Nanobody mutants against a Microbacterium DUF1697 domain-containing protein

The target is a DUF1697 domain-containing protein from an unclassified Microbacterium.

Target sequence: MRQVVFLRNVNQGQRGHPSTADILSAFADAGYPDAATYRSNGTVVVDAEIDDEGVADVVAALAVRSGEERSALRLPMAELSVIVRRFGDEPARRELTVHAAGAVAADDPRLRSDAERWGCRVLGAGDGWVVSAHDRDEGVSATPALEQFTGMPATSRGLRTIVGLVNRFGD

Starting nanobody, numbered sequentially rather than by an antibody scheme: EVQLVESGGGLVQAGGSLRLSCVASGIDIKFRILAWYRQPPGNERDWVATIYFDWTVYADSVKGRFTVSRDNAKNTLYLQMNSLEPEDTATYYCWDFDSSIWGQGTLVTVSS

Modelled complex:
Amino acid sequence: MRQVVFLRNVNQGQRGHPSTADILSAFADAGYPDAATYRSNGTVVVDAEIDDEGVADVVAALAVRSGEERSALRLPMAELSVIVRRFGDEPARRELTVHAAGAVAADDPRLRSDAERWGCRVLGAGDGWVVSAHDRDEGVSATPALEQFTGMPATSRGLRTIVGLVNRFGD
Amino acid sequence: EVQLVESGGGLVQAGGSLRLSCVASGIDIKFRILAWYRQPPGNERDWVATIYFDWTVYADSVKGRFTVSRDNAKNTLYLQMNSLEPEDTATYYCWDFDSSIWGQGTLVTVSS
Repeated sequence: MRQVVFLRNVNQGQRGHPSTADILSAFADAGYPDAATYRSNGTVVVDAEIDDEGVADVVAALAVRSGEERSALRLPMAELSVIVRRFGDEPARRELTVHAAGAVAADDPRLRSDAERWGCRVLGAGDGWVVSAHDRDEGVSATPALEQFTGMPATSRGLRTIVGLVNRFGD
Repeated sequence: EVQLVESGGGLVQAGGSLRLSCVASGIDIKFRILAWYRQPPGNERDWVATIYFDWTVYADSVKGRFTVSRDNAKNTLYLQMNSLEPEDTATYYCWDFDSSIWGQGTLVTVSS
């Protein structure tokens, strides 16, 4: 079953950041030789099941090749396809946040309050993800709200990127 | 079997510092999401900080004053607490996400 890995804090090719080749080699070293990157922000498609130990192996291999550990989160491609079906018709000003906690309730008053402090309105949630709408095109993210609410790692991608990802790699 | 053992708690004056330790066995902390929580007297357990590889995150109430870190060779998690205030008085626990195992806790008392 196809998985998508979201490396945190990666701008491929910038000084101090892994190159695309570094990323693909790290996945191959960890046992995922068919991995493919999407764009330059550390979004990687893996045509295999990858568990927590697999993610840890990738992170370790990447640290060897690029000099820094980069945390990673993942979702099944099938779940991303569901997200795109539900929210992808209006991708502007929307963001997918992936997090390490389990399911969160989209209508939880504390989560909504935390998101509003960051200019975000929660539209939906599932196991390991939240979709939010933003009042501005830049300078806002739901990541800090999710990190405070869950106490767990979180990372975000614009929903336009997710739509493109699913269109290219979905099935 | 997973075990987490906290130490380093004690009595400290407001404005002071302490470093807490959590020694792990039965897991390799290098690969784990680990956290510090605290339970003030008579209150619920509150999240303090989490570490996973290069990622750290802090509760707003401790940001800038507390630092979570680890020593993978010693399989030990640390919490450096600076600029302590009386409201930091609590029993501090380390916690492993995957196993849901808590340590036994170490008491920190901050006097005014």

All structures, and all verdicts on whether a change helps or harms binding, are computed rather than measured.

The first mutant combines Lys30Arg in CDR1 with Tyr52Leu in CDR2, and outperforms the starting nanobody in silico. Lys30 has no stable contact, whereas Arg30 grazes the target's Glu69. Leu52 keeps the tyrosine's contacts with target Ser71 and Pro153. The pose also shifts: binder Phe31 moves from target Ala56 to Ala60 and Ala63, and binder Arg32 gains a salt bridge to target Glu53. Either change could be responsible, and both enter the parent sequence.

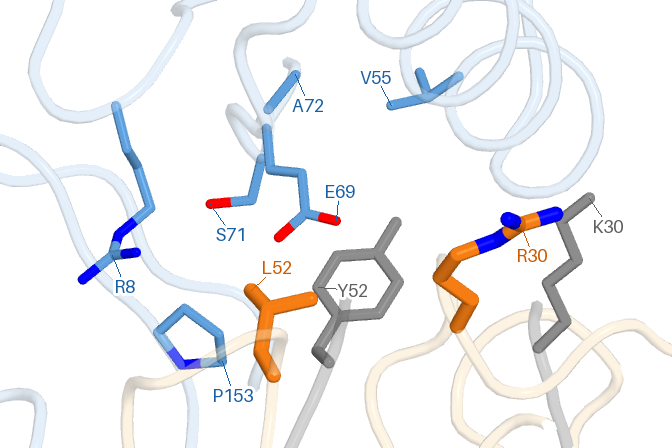
Lys30Arg and Tyr52Leu near target Glu69, Ser71 and Pro153, with old side chains gray, new ones orange and target residues blue. In every panel, a dashed line is a polar contact in that particular model; the text goes by what most predictions agree on, which may be fewer bonds.

Phe53Arg with Tyr58Thr, both in CDR2, is predicted to be severely damaging. The mutant cannot be placed reliably on the target. In the parent, Phe53 lies against target Val59, Glu69, Arg70 and Ser71, while Tyr58 hydrogen-bonds to target Gln148 through its backbone. Threonine could keep a backbone bond, so suspicion leans toward the lost phenyl ring.

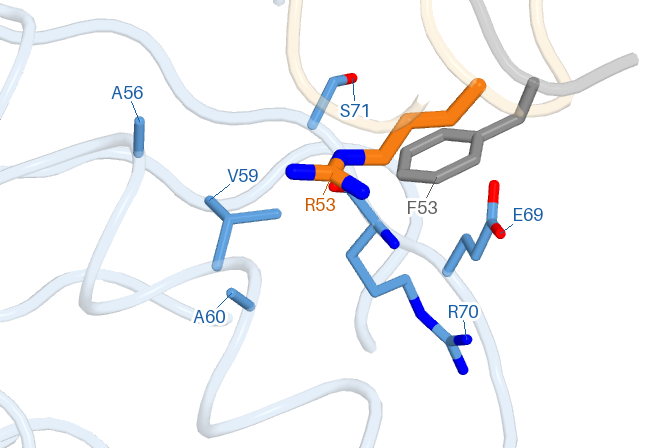
Phe53Arg beside target Val59, Glu69, Arg70 and Ser71.

Phe31Tyr in CDR1 with Thr50Gly in CDR2 underperforms by a wide margin in silico. No dependable binding mode emerges. Tyrosine would bring a hydroxyl to the nonpolar patch of target Val59, Ala60 and Ala63, and glycine lacks the hydroxyl with which Thr50 bonds to the backbone of target Gly151. Either could be costly.

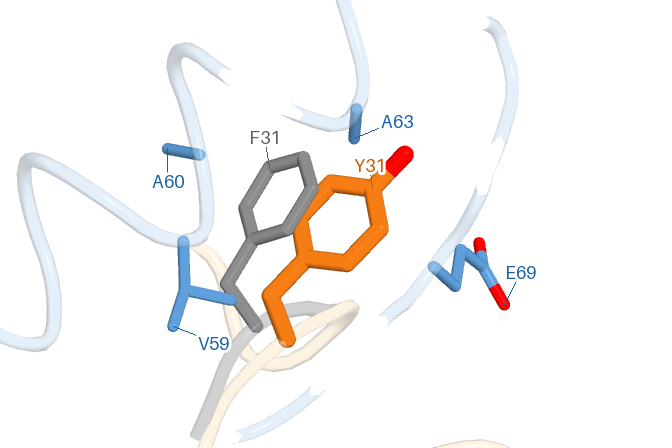
Phe31Tyr laid onto the parent's pose, near target Val59, Ala60 and Ala63.

The CDR2 pair Leu52Lys and Trp55Arg is computed to be highly unfavorable. Its position on the target is uncertain. The parent's Leu52 and Trp55 both touch target Pro153, and the tryptophan also meets Met152 and hydrogen-bonds to Glu147. Two flexible, charged side chains are probably poor substitutes over proline and methionine.

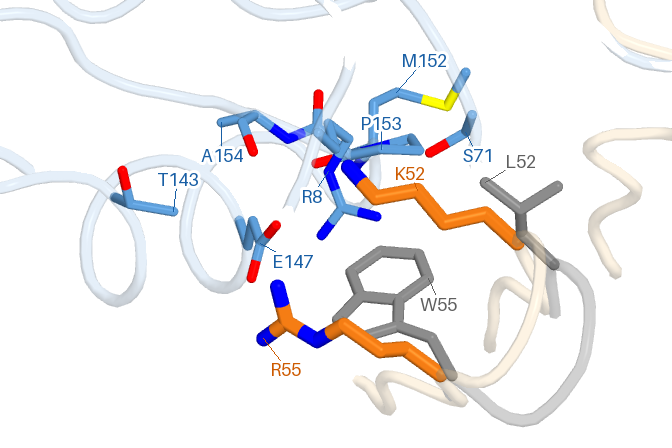
Leu52Lys and Trp55Arg laid onto the parent's pose, near target Ser71, Glu147, Met152 and Pro153.

Phe31Leu alone is expected to give a much weaker binder. It yields no trustworthy pose. Since leucine is also hydrophobic, the target helix at Val59, Ala60 and Ala63 seems to need the size or flat face of the ring as well.

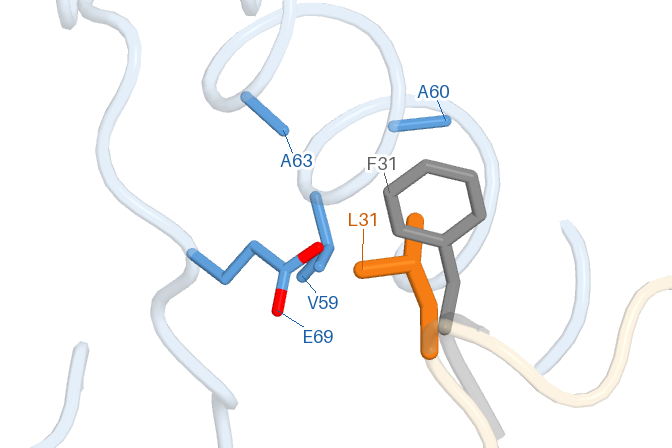
Phe31Leu beside target Val59, Ala60 and Ala63.

Arg32Asn in CDR1 with Phe97Lys in CDR3 underperforms the parent sequence in silico. Asn32 gives up the salt bridge to target Glu53 and finds no lasting partner. Lys97 loses the phenylalanine's contact with target Asp52, though it stays against Ala100, bonds to that residue's backbone and reaches Met152. The missing charge pair is a plausible cause, but is not tested alone here.

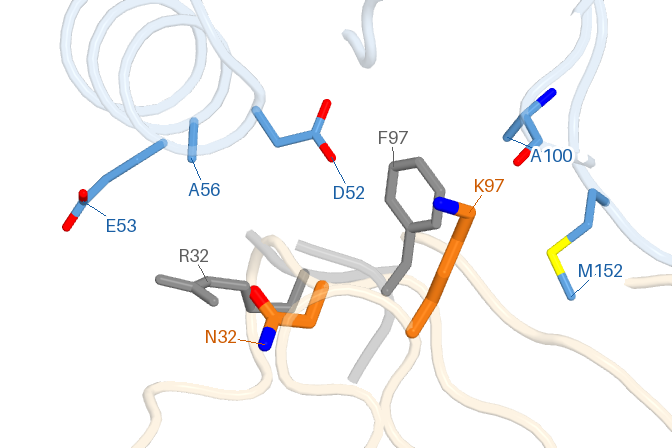
Arg32Asn and Phe97Lys near target Asp52, Glu53, Ala100 and Met152.

On its own, Arg32Tyr is predicted to be very damaging. The mutant has no well-defined placement. A neutral ring cannot replace the salt bridge to target Glu53, which suggests that the positive charge matters, although the ring's shape may also fit badly.

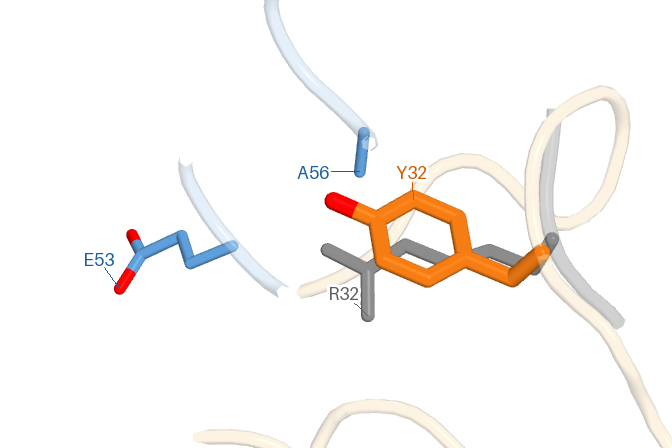
Arg32Tyr beside target Glu53 and Ala56.

Val57Asn, in CDR2, is computed to be favorable. Valine rests against target Gln148 and Gly151, whereas the asparagine amide hydrogen-bonds to the backbone of target Glu147. Binder Arg32 and Tyr37 gain contacts with target Ala56 and Met152, respectively. Hydrogen bonds are also lost, from binder Trp55 to Glu147 and from binder Tyr58 and Lys63 to Gln148, so the contacts do not clearly explain the gain. Asn57 joins the parent sequence.

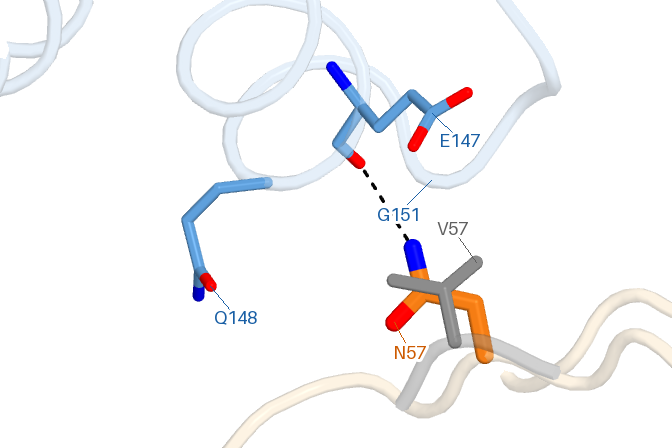
Val57Asn beside target Glu147, Gln148 and Gly151.

Arg32Tyr, now paired with Asn57Gly, is expected to make a far weaker binder. The complex cannot be modelled with confidence. The changes remove the salt bridge to target Glu53 and the bond to the Glu147 backbone. Tyr32 alone had a similar effect, so little can be concluded about glycine.

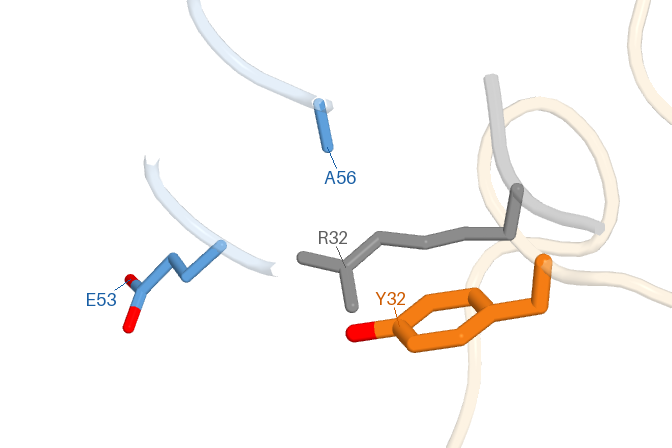
Arg32Tyr near target Glu53 and Ala56.

Phe97Met is computed to be unfavorable. Methionine retains target Ala100 but loses Asp52, which binder Asp98 now touches instead. That puts two carboxylates together and may add to the cost of losing the ring.

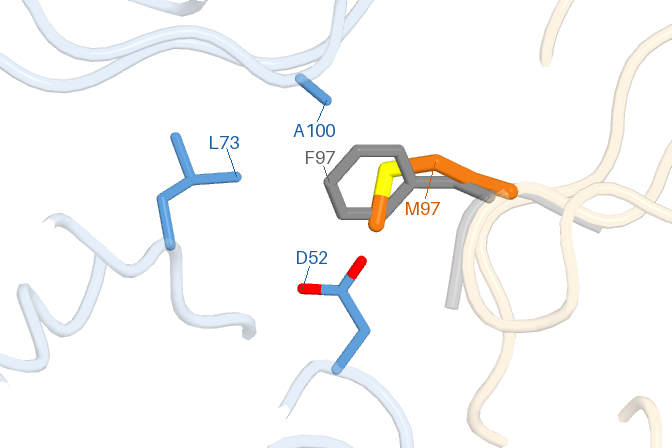
Phe97Met beside target Asp52, Leu73 and Ala100.

With Phe31Asn, the nanobody underperforms heavily in silico. Asparagine still touches target Val59 and Ala60, but a small polar amide presumably covers them poorly. The neighbors suffer too, as binder Arg32 leaves target Ala56 and binder Phe53 leaves Val59.

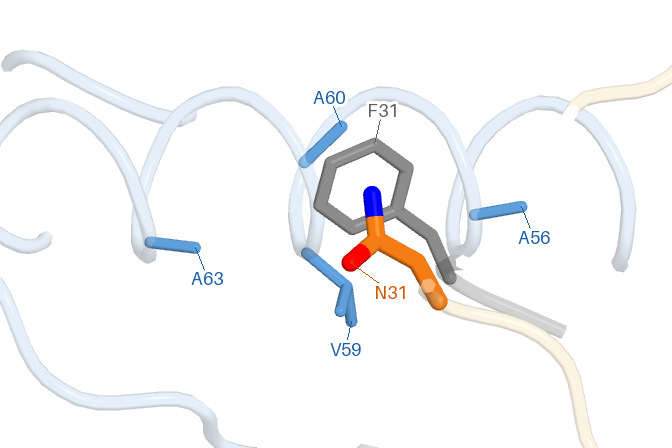
Phe31Asn beside target Ala56, Val59, Ala60 and Ala63.

Ser99Ile, in CDR3, is predicted to be damaging. Serine only brushes target Glu53, while isoleucine sits against it, and binder Asp96 is no longer close to that like charge. Both look harmless or helpful, so the contacts leave this result unexplained.

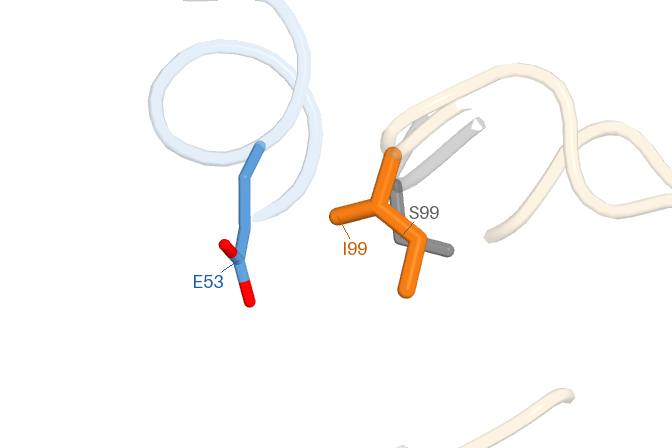
Ser99Ile beside target Glu53.

Phe53Gly with Asn57Ala is expected to bind much more weakly. Gly53 keeps none of the ring's contacts with target Val59, Glu69, Arg70 and Ser71. Ala57 trades the bond to the Glu147 backbone for a touch on target Gly151. Binder Phe31 and Arg70 pick up target Glu69, apparently without compensating. The missing ring is the likelier cause, though the changes are not separated.

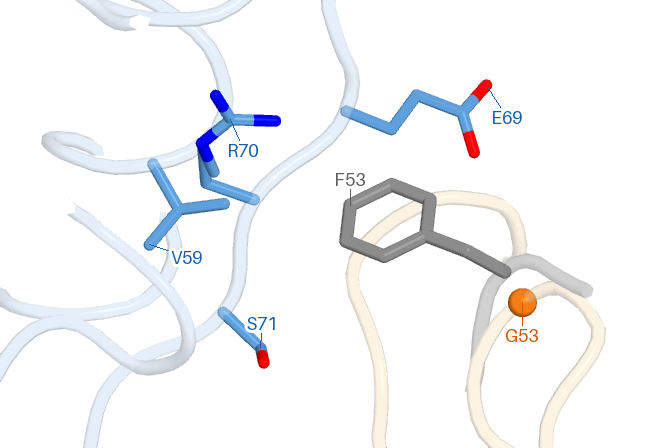
Phe53Gly beside target Val59, Glu69, Arg70 and Ser71.

The CDR3 pair Phe97Arg and Asp98Ile is predicted to be advantageous. Arg97 keeps the contact with target Ala100, bonds to its backbone and forms a salt bridge with Asp52, which the earlier lysine did not. Ile98 gives up a backbone hydrogen bond to target Glu53 and a contact with Ala56, and lies against Asp52 and Glu53. Adding a positive charge and removing a negative one should both suit this acidic patch, so the credit cannot be divided. Both pass into the parent sequence.

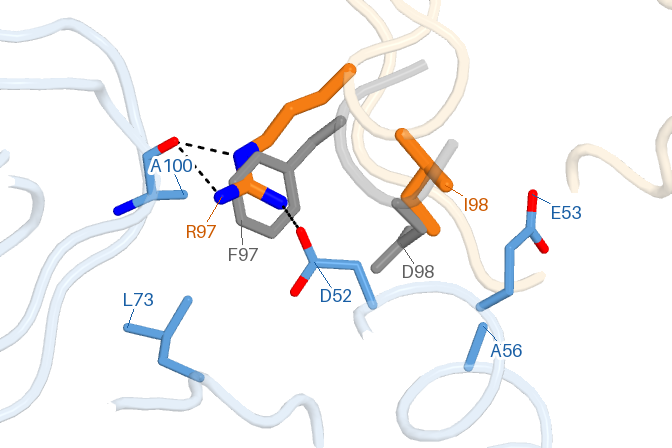
Phe97Arg and Asp98Ile near target Asp52, Glu53, Ala56 and Ala100.

Thr50Tyr with Ile98Tyr is computed to be strongly unfavorable. No convincing pose is found. Tyrosine is probably too long to reproduce the bond from Thr50 to the target's Gly151 backbone, and a ring at 98 may crowd target Asp52 and Glu53.

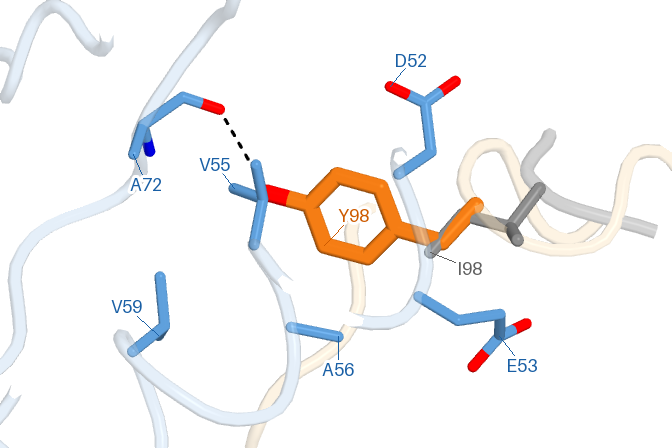
Ile98Tyr near target Asp52, Glu53 and Ala56.

The reversion Asn57Val is predicted to be tolerated, performing about as well as the parent sequence. Valine loses the bond to the Glu147 backbone and returns to target Gln148 and Gly151, while the hydrogen bonds from binder Trp55, Tyr58 and Lys63 reappear. The two arrangements seem nearly interchangeable here, so asparagine's earlier advantage may depend on context. The parent keeps Asn57.

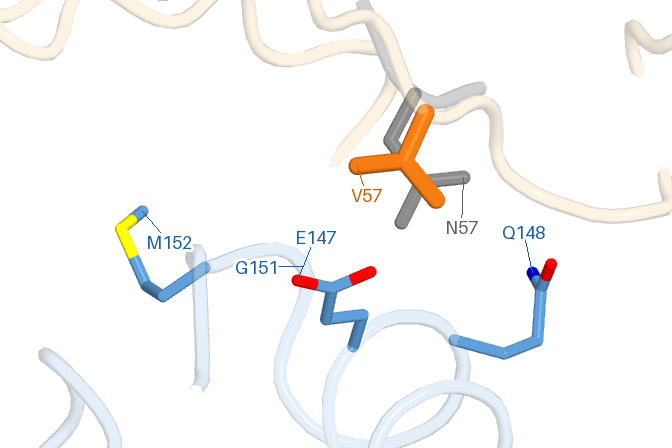
Asn57Val beside target Glu147, Gln148 and Gly151.

The best design carries Lys30Arg, Tyr52Leu, Val57Asn, Phe97Arg and Asp98Ile. It far outperforms the starting nanobody in silico, and its interface is modelled with confidence.

Final sequence: EVQLVESGGGLVQAGGSLRLSCVASGIDIRFRILAWYRQPPGNERDWVATILFDWTNYADSVKGRFTVSRDNAKNTLYLQMNSLEPEDTATYYCWDRISSIWGQGTLVTVSS

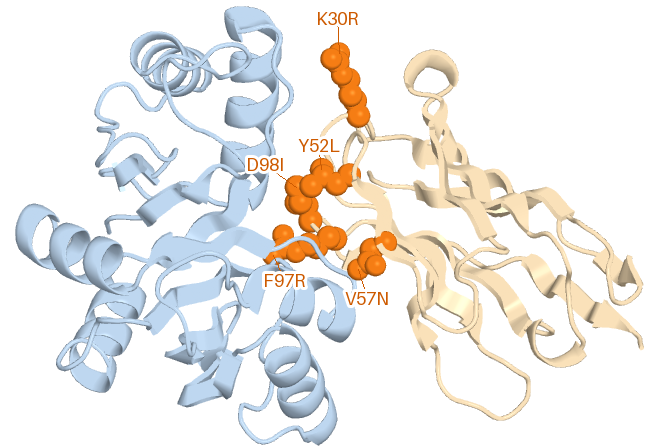
The final complex, with the target pale blue, the binder pale orange and side chains that differ from the start as orange spheres.

Against this target, the predictions favor positive charge facing the acidic residues: binder Arg32 with Glu53, Arg97 with Asp52 and, in the final model, Arg30 with Glu69. A neutral isoleucine at 98 accompanies them. They also favor phenyl rings at binder positions 31 and 53 over target Val59 and its surroundings, with the clearest evidence at 31. Around target Gly151 to Pro153, the best design uses hydrophobic Ile33, Trp47, Leu52, Trp55 and Trp95, plus a hydrogen bond from Thr50, though none of these was tested alone. Position 57 accepts asparagine or valine.

The predictions argue against leucine or asparagine at 31, tyrosine at 32, methionine at 97 and isoleucine at 99. On the weaker evidence of paired changes, they also discourage removing the ring at 53, placing charges at 52 and 55, or replacing Thr50 with a much smaller or larger residue.